Scientist: The target is a PIG-L family deacetylase from Bacteroidota: MEHEGSTGFHSMFDGRSVEVVDHVRNILRSSNEVEVLVGTDSHNHSRHTVYCTAIVLRFKKNGAQVIYRRERAPKVTDLWTRLWGEVERSLNVALLLRGTGEIPVRRIDMDLNSDARFGSHKLHAAAVGYIRSHGYEPHTKPDLLIATWAANLLCNGGVRMHEAPTPLSGTGAT

The starting nanobody, numbered sequentially like the target, is: DVQLVESGGGLVQPGGSLRLSCAASESLASIDAMAWYRQGPGEQRELVAVIRNERLSFYADSVKGRFTISRDNAKNMVYLLMSNLRPEDTAVYYCNRYRGGPWGQGTQVTVSS

Folding the sequences together gives this model.
């Protein structure tokens, strides 16, 4: 049952399914100075949560490839649980790449802020320590979070915030 | 409802440069991600570049290092700066919302010696 965690990945630009380890390995062999970044974002729908994990292959100059996986999960209403779910998914993909692929992931981007004025600050120290303990470079706000922003685009494509469940459904239930 | 008009195409020699423009009829600030696509002779339309906000951009492997997408929300413009053009870049270029439609007329880019 090797590589069970390697299914469900797609190339952003043509939408084709890819075998993620082989795909990334081939790019690294054919290109110089490629940075591998991982990040996850999530979006709640009426009955489920969508997580999108992006692998960004950033070339030395201005260019990148993006491979992603979208996962549907039972709805997660607790913000902290959902944000931790993003951290875990990013780590799991980075571990897959390192373990199975022998691919060095440079950093994991996380949409968390150390500033106490933001709700995510309480999770920040735990997430940073957790990612660092696995040998990855954690990046958080206000740094440029390239992989998390790629994941957000792929997670929220075509869904606007005010297209969430109709606010009036609670009054009219029927 | 957003009308998008592409311009700036033309005939150019290999190694040359062009800047494509995309004018929007409504404010781009309300549009999360904009993209350039292209369709070569007898080919399917393919995604070339995506820009989210004014800062986050991604490119197809075939154009990496040669093309730059940008947007100017104040002018309601999206741009594609193409440099070191190759014959295989010959196509009709379209701008649109990422994963959007309908399509405009596009602008023809022809790279020929």
């Amino acid at each position: 049952m090797e590589h069970e965690g390697s299914t469900g990945f797609h190339s952003m630009f043509d939408g084709r399914s890819v075998e993620v380890v082989d795909h990334v390995r081939n790019i690294l062999r054919s290109s110089n100075e490629v940075e591998v970044l991982v990040g996850t974002d999530s979006h709640n729908h009426s009955r489920h949560t969508v997580y999108c994990t992006a692998i960004v292959l950033r070339f030395k100059k201005n260019g990148a490839q993006v491979i992603y996986r979208r996962e549907r999960a039972p709805k997660v209403t607790d913000l902290w649980t959902r944000l931790w779910g993003e951290v875990e998914r990013s780590l799991n993909v980075a571990l897959l790449l390192r373990g199975t692929g022998e691919i060095p992931v440079r950093r994991i981007d996380m949409d968390l802020n150390s500033d106490a004025r933001f709700g995510s600050h309480k999770l920040h120290a735990a997430a940073v320590g957790y990612i660092r303990s696995h040998g990855y470079e954690p990046h958080t706000k206000p740094d440029l979070l390239i992989a998390t922003w790629a994941a957000n685009l792929l997670c929220n494509g075509g869904v606007r915030m005010h297209e969430a469940p109709t606010p009036l459904s609670g009054t009219g239930a029927t | 409802d957003v009308q998008l008009v592409e311009s700036g195409g033309g005939l150019v020699q290999p190694g040359g440069s062009l800047r494509l423009s995309c004018a929007a009829s409504e404010s781009l600030a309300s549009i999360d991600a904009m993209a350039w696509y292209r369709q070569g002779p007898g080919e399917q339309r393919e995604l070339v570049a995506v820009i989210r906000n004014e800062r986050l951009s991604f490119y197809a492997d075939s154009v990496k290092g040669r093309f730059t997408i940008s947007r100017d929300n104040a002018k309601n413009m999206v741009y594609l700066l193409m440099s070191n053009l190759r014959p295989e870049d010959t196509a009709v270029y379209y701008c649109n919302r990422y994963r959007g439609g309908p399509w405009g007329q596009g602008t023809q880019v022809t790279v020929s010696s």

Colleague: All structures and binding effects here are model predictions, and experiments might show something different.

Scientist: What happens with D32->N + R52->S + Y98->F, spread across the binder's CDR1, CDR2 and CDR3?

Colleague: The old residues have no reliable contacts, since the starting design's placement is uncertain. This mutant ranks better and becomes the parent sequence. F98 lies against the target's M12, L153 and L154, S52 meets its W149, and N32 grazes W149 and G158. Shedding charges and a hydroxyl may suit this greasy surface, though no single swap can take the credit.

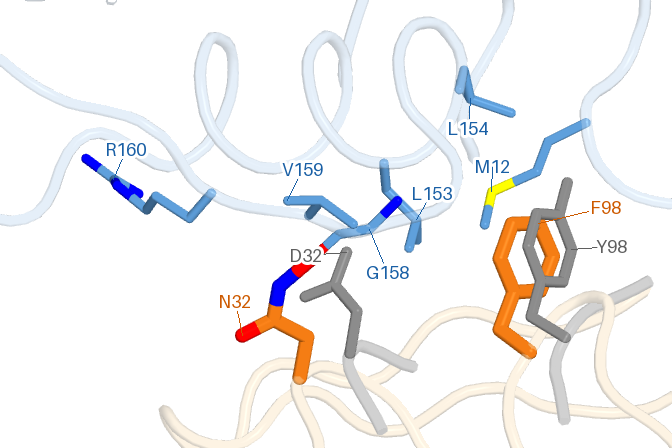
Y98->F and D32->N near the target's M12, L153, L154 and G158, with old side chains gray, new ones orange and target residues blue. In every panel, a dashed line is a polar contact in that particular model; the discussion ignores those that don't recur across predictions.

Scientist: How about S57->A in CDR2?

Colleague: S57 makes a backbone-to-backbone hydrogen bond with the target's A64. The ranking is essentially unchanged, so serine stays. Alanine makes the same bond, suggesting that the hydroxyl adds little.

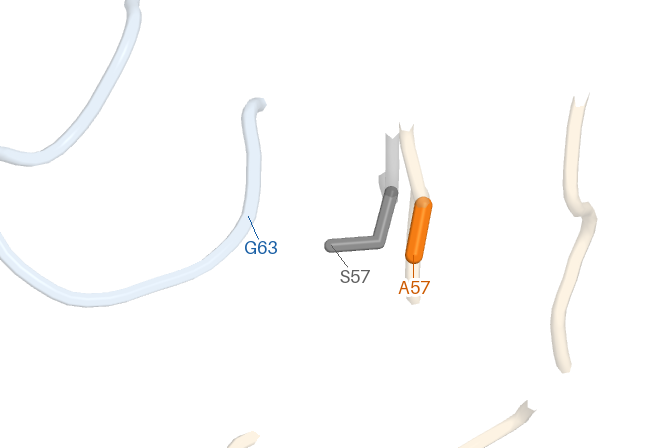
S57->A beside the target's G63.

Scientist: And A33->S + Y59->W?

Colleague: In CDR1, A33 nestles against the target's W149 and L153, while Y59 in CDR2 pairs its backbone with the target's A64. Together the swaps are expected to hurt, and both are dropped. The binder loses its well-defined placement. A hydroxyl among hydrophobic neighbors or a bulkier ring at 59 could be responsible.

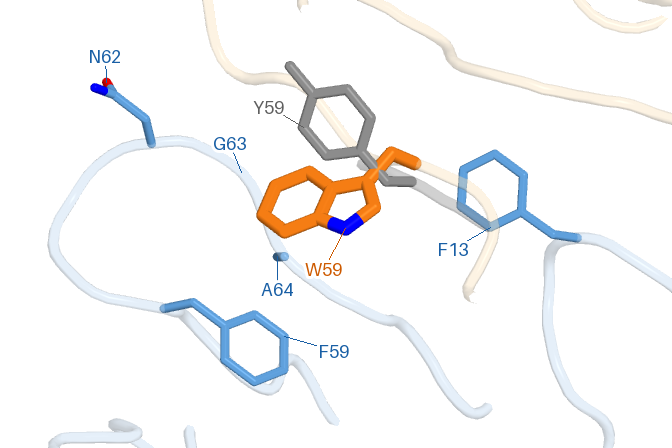
Y59->W near the target's F13, F59, N62, G63 and A64.

Scientist: What does S57->I do?

Colleague: It replaces the serine whose backbone bonds to the target's A64. Predicted affinity decreases, so the parent sequence stands. No dependable binding arrangement emerges. Since alanine is tolerated, isoleucine's branching next to the backbone may fit poorly here.

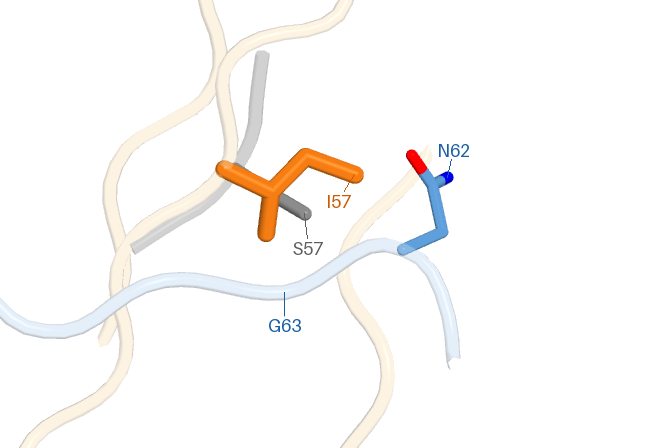
S57->I beside the target's N62 and G63.

Scientist: What about V50->Q, also in CDR2?

Colleague: V50 rests against the target's M12 and F13. This mutant is expected to be a much weaker binder and is set aside. Its position on the target becomes uncertain, probably because a longer, polar side chain suits that hydrophobic spot less than compact valine does.

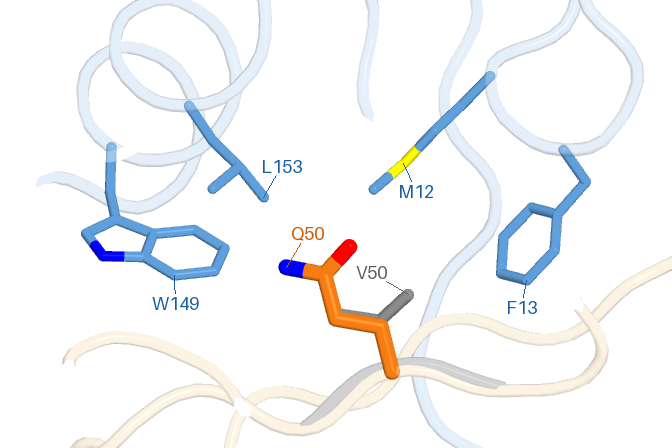
V50->Q, overlaid on the parent's pose, with the target's M12, F13, W149 and L153.

Scientist: Suppose we take S52->N?

Colleague: S52 touches the target's W149. Predicted affinity stays about level, and serine is retained. Asparagine still meets W149, but the binder shifts: its L56 gains contact with W149 while its V50 loses the target's F13. Those changes may roughly cancel.

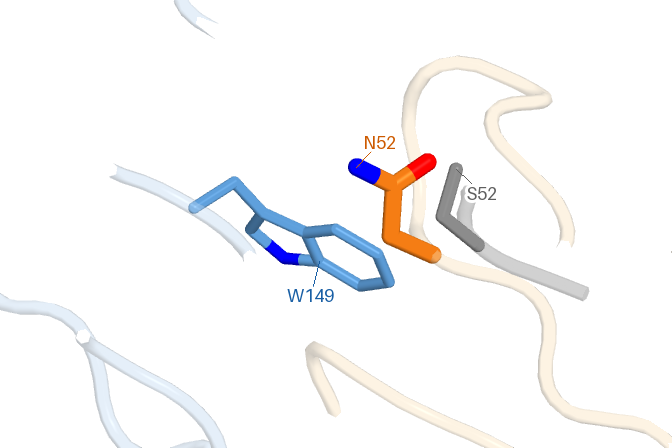
S52->N beside the target's W149.

Scientist: How does L56->R fare?

Colleague: L56, in CDR2, leans on the target's I146. The swap is predicted to diminish binding sharply, so leucine stays. The model cannot settle on a placement. Arginine likely brings a charge where a nonpolar contact is preferred.

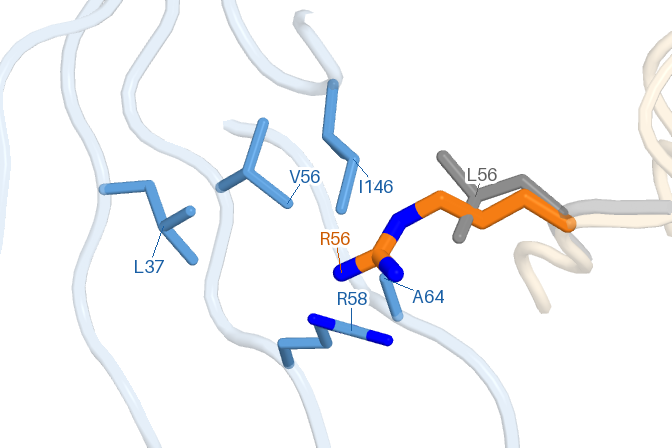
L56->R, overlaid on the parent's pose, with the target's L37, V56, R58, A64 and I146.

Scientist: What comes of V50->M + Y59->D + F98->W?

Colleague: V50 contacts the target's M12 and F13, Y59 bonds to its A64 backbone, and F98 covers its M12, L153 and L154. The mutant ranks far worse, and none of the swaps is kept. No reliable complex is predicted. Larger residues at 50 and 98 might crowd the area around M12, or aspartate might be unwelcome at 59; the effects cannot be separated.

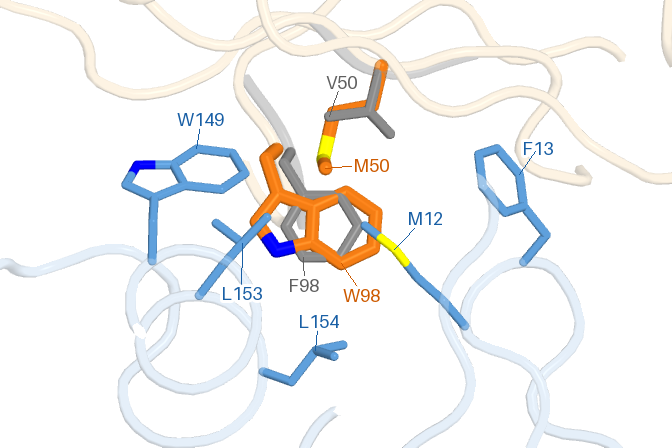
F98->W and V50->M, overlaid on the parent's pose, with the target's M12, F13, W149, L153 and L154.

Scientist: And L56->F?

Colleague: Again we start from leucine against the target's I146. Predicted affinity increases greatly, making this the parent sequence. F56 reaches the target's L144, L145, I146 and W149. As the binder shifts, its F58 gains I146 and its E54 leaves L144. The broad, nonpolar ring probably covers this hydrophobic patch more fully than leucine can.

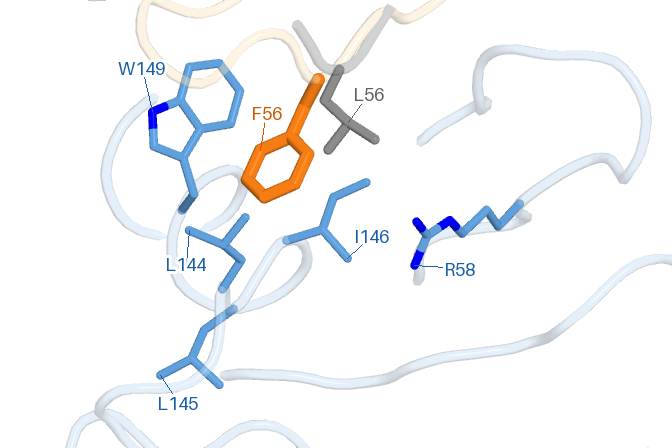
L56->F among the target's R58, L144, L145, I146 and W149.

Scientist: What about S52->N + S57->A + R99->Q?

Colleague: S52 meets the target's W149, S57 pairs with its A64 backbone, and R99 in CDR3 hydrogen-bonds to its Y68. The combination is expected to hurt badly and is discarded. The binder's placement becomes unreliable. Both serine swaps are neutral singly, which casts suspicion on losing R99. However, those results come from the earlier parent sequence, and R99->Q is never seen alone.

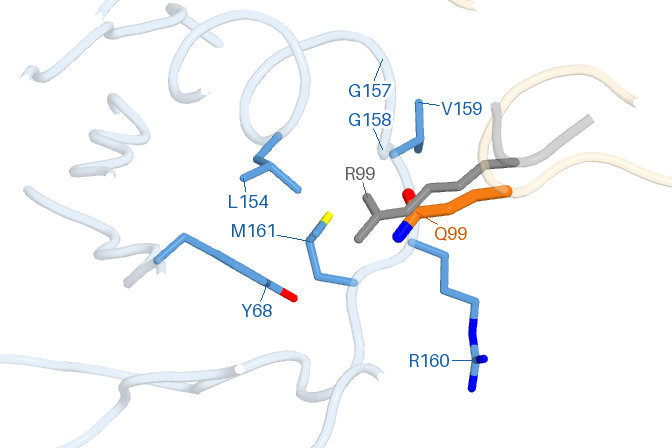
R99->Q near the target's Y68, L154 and G157 through M161.

Scientist: Where does F56->H land?

Colleague: F56 spans the target's L144, L145, I146 and W149. The mutant is expected to be a weaker binder, so phenylalanine remains. The binder moves, and H56 keeps only I146. Histidine is smaller and more polar, which suggests that this site rewards nonpolar area more than a ring as such.

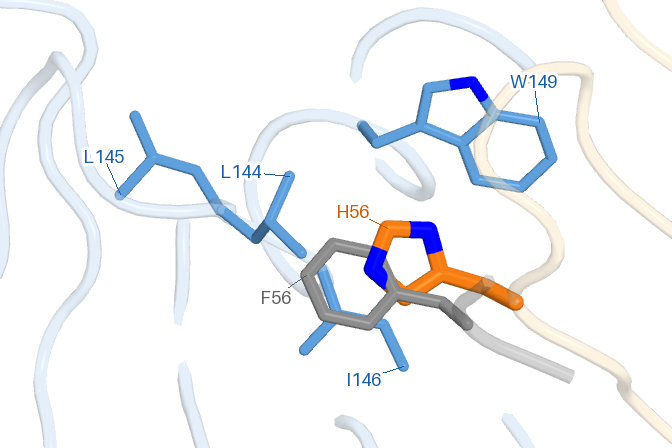
F56->H with the target's L144, L145, I146 and W149.

Scientist: And S57->G?

Colleague: Serine's contact is still the backbone bond to the target's A64. This swap is predicted to boost binding and enters the parent sequence. Glycine keeps the bond while the binder repositions. F56 trades the target's L144 and W149 for its R58 and A64, and the binder's E54 regains L144. Added flexibility may let CDR2 settle, though the contacts alone don't explain the gain.

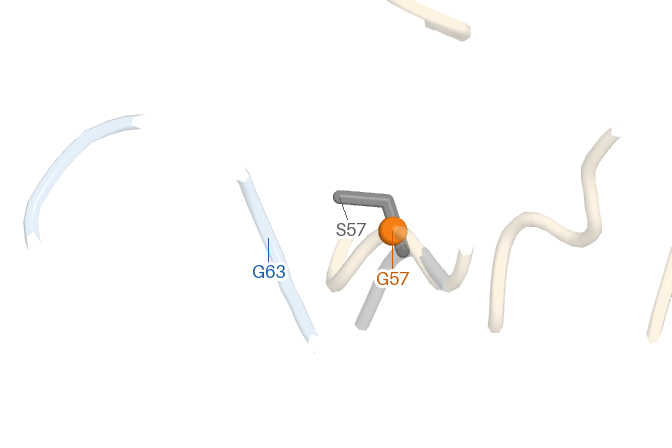
S57->G beside the target's G63.

Scientist: What happens with M34->L + G57->K?

Colleague: M34 in CDR1 has no consistent contact with the target, and G57 bonds to the target's A64 backbone. The pair is expected to help, and both swaps are carried forward. L34 likewise makes no lasting contact, and K57 preserves the bond. F56 picks up the target's L144, L145 and W149 while leaving its R58 and A64, and the binder's V50 loses F13. The reseated F56 may account for the gain, but neither swap can be credited separately. Evidently position 57 can accept a long side chain that doesn't branch near the backbone.

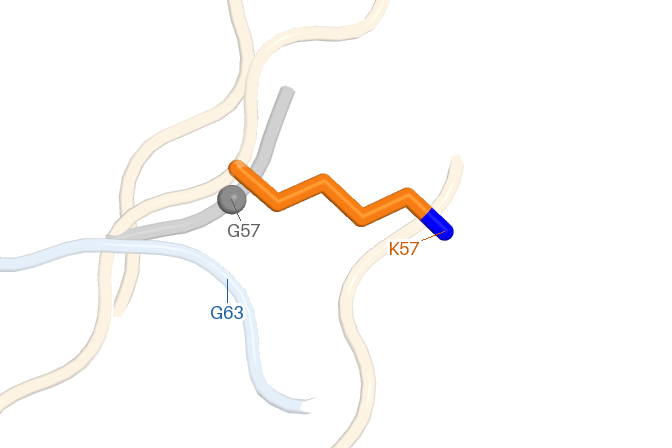
G57->K beside the target's G63.

Scientist: How about V50->Y?

Colleague: V50 now touches just the target's M12. Predicted affinity decreases steeply, so valine stays. The mutant has no trustworthy placement. Tyrosine is probably too bulky, in keeping with the results for glutamine and the methionine-containing mutant, which also enlarge this residue.

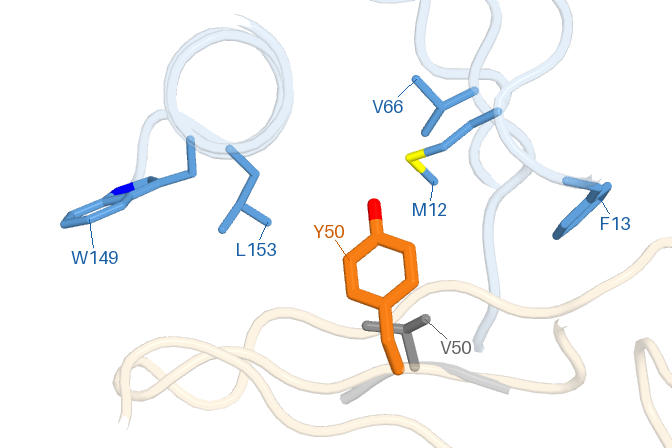
V50->Y near the target's M12, F13, V66, W149 and L153.

Scientist: And Y59->S?

Colleague: Y59 lies along the target's N62 and G63, with backbone hydrogen bonds to its A64 and Q65. This mutant ranks far worse, leaving the parent sequence in place. S59 keeps only the A64 bond, although the binder's V50 recovers the target's F13. The tyrosine ring probably helps seat CDR2 against that strand, so the backbone bond alone seems insufficient.

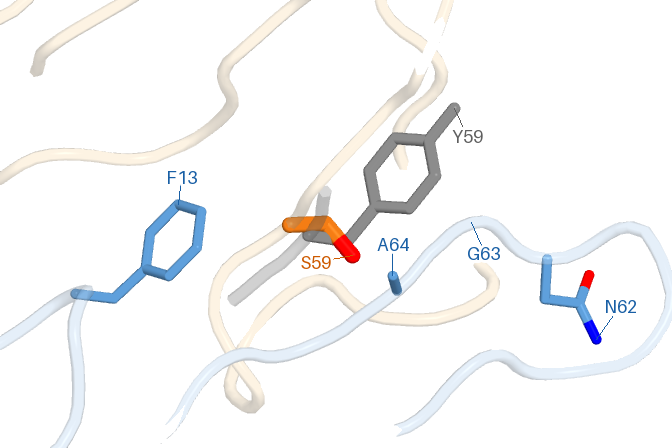
Y59->S near the target's F13, N62, G63 and A64.

Scientist: Which design is best overall?

Colleague: The one carrying D32->N + M34->L + R52->S + L56->F + S57->K + Y98->F. It ranks far better than the start, and its interface is predicted with confidence: DVQLVESGGGLVQPGGSLRLSCAASESLASINALAWYRQGPGEQRELVAVISNERFKFYADSVKGRFTISRDNAKNMVYLLMSNLRPEDTAVYYCNRFRGGPWGQGTQVTVSS

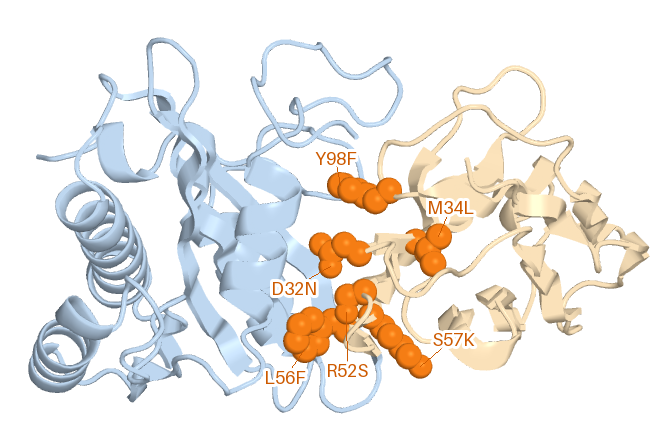
The final complex, with the target pale blue, the binder pale orange and side chains that differ from the start as orange spheres.

Scientist: So what does this target want from a binder?

Colleague: The predictions favor nonpolar coverage of its hydrophobic face. The binder's F56 covers the target's L144, L145, I146 and W149; F58 bridges its F13, A64, V66, I146 and W149; and F98 meets its M12, L153 and L154. Compact residues fit in between, with the binder's A33 and S52 at the target's W149 and V50 at its M12. The binder's N32 adds a hydrogen bond to W149.

They also favor backbone pairing of binder positions 57 and 59 with the target's A64, with tyrosine at 59 and some freedom at 57. The framework contributes too: L47 and A60 touch the target's F13, D61 hydrogen-bonds to its Q65, and K64 meets its F59.

On the binder, the predictions argue against larger or polar residues at 50, charged or polar ones at 56, isoleucine at 57 and removing the ring at 59. Swaps at 33 and 99, and tryptophan at 59 or 98, call for caution, though the evidence against them comes only from combined mutants.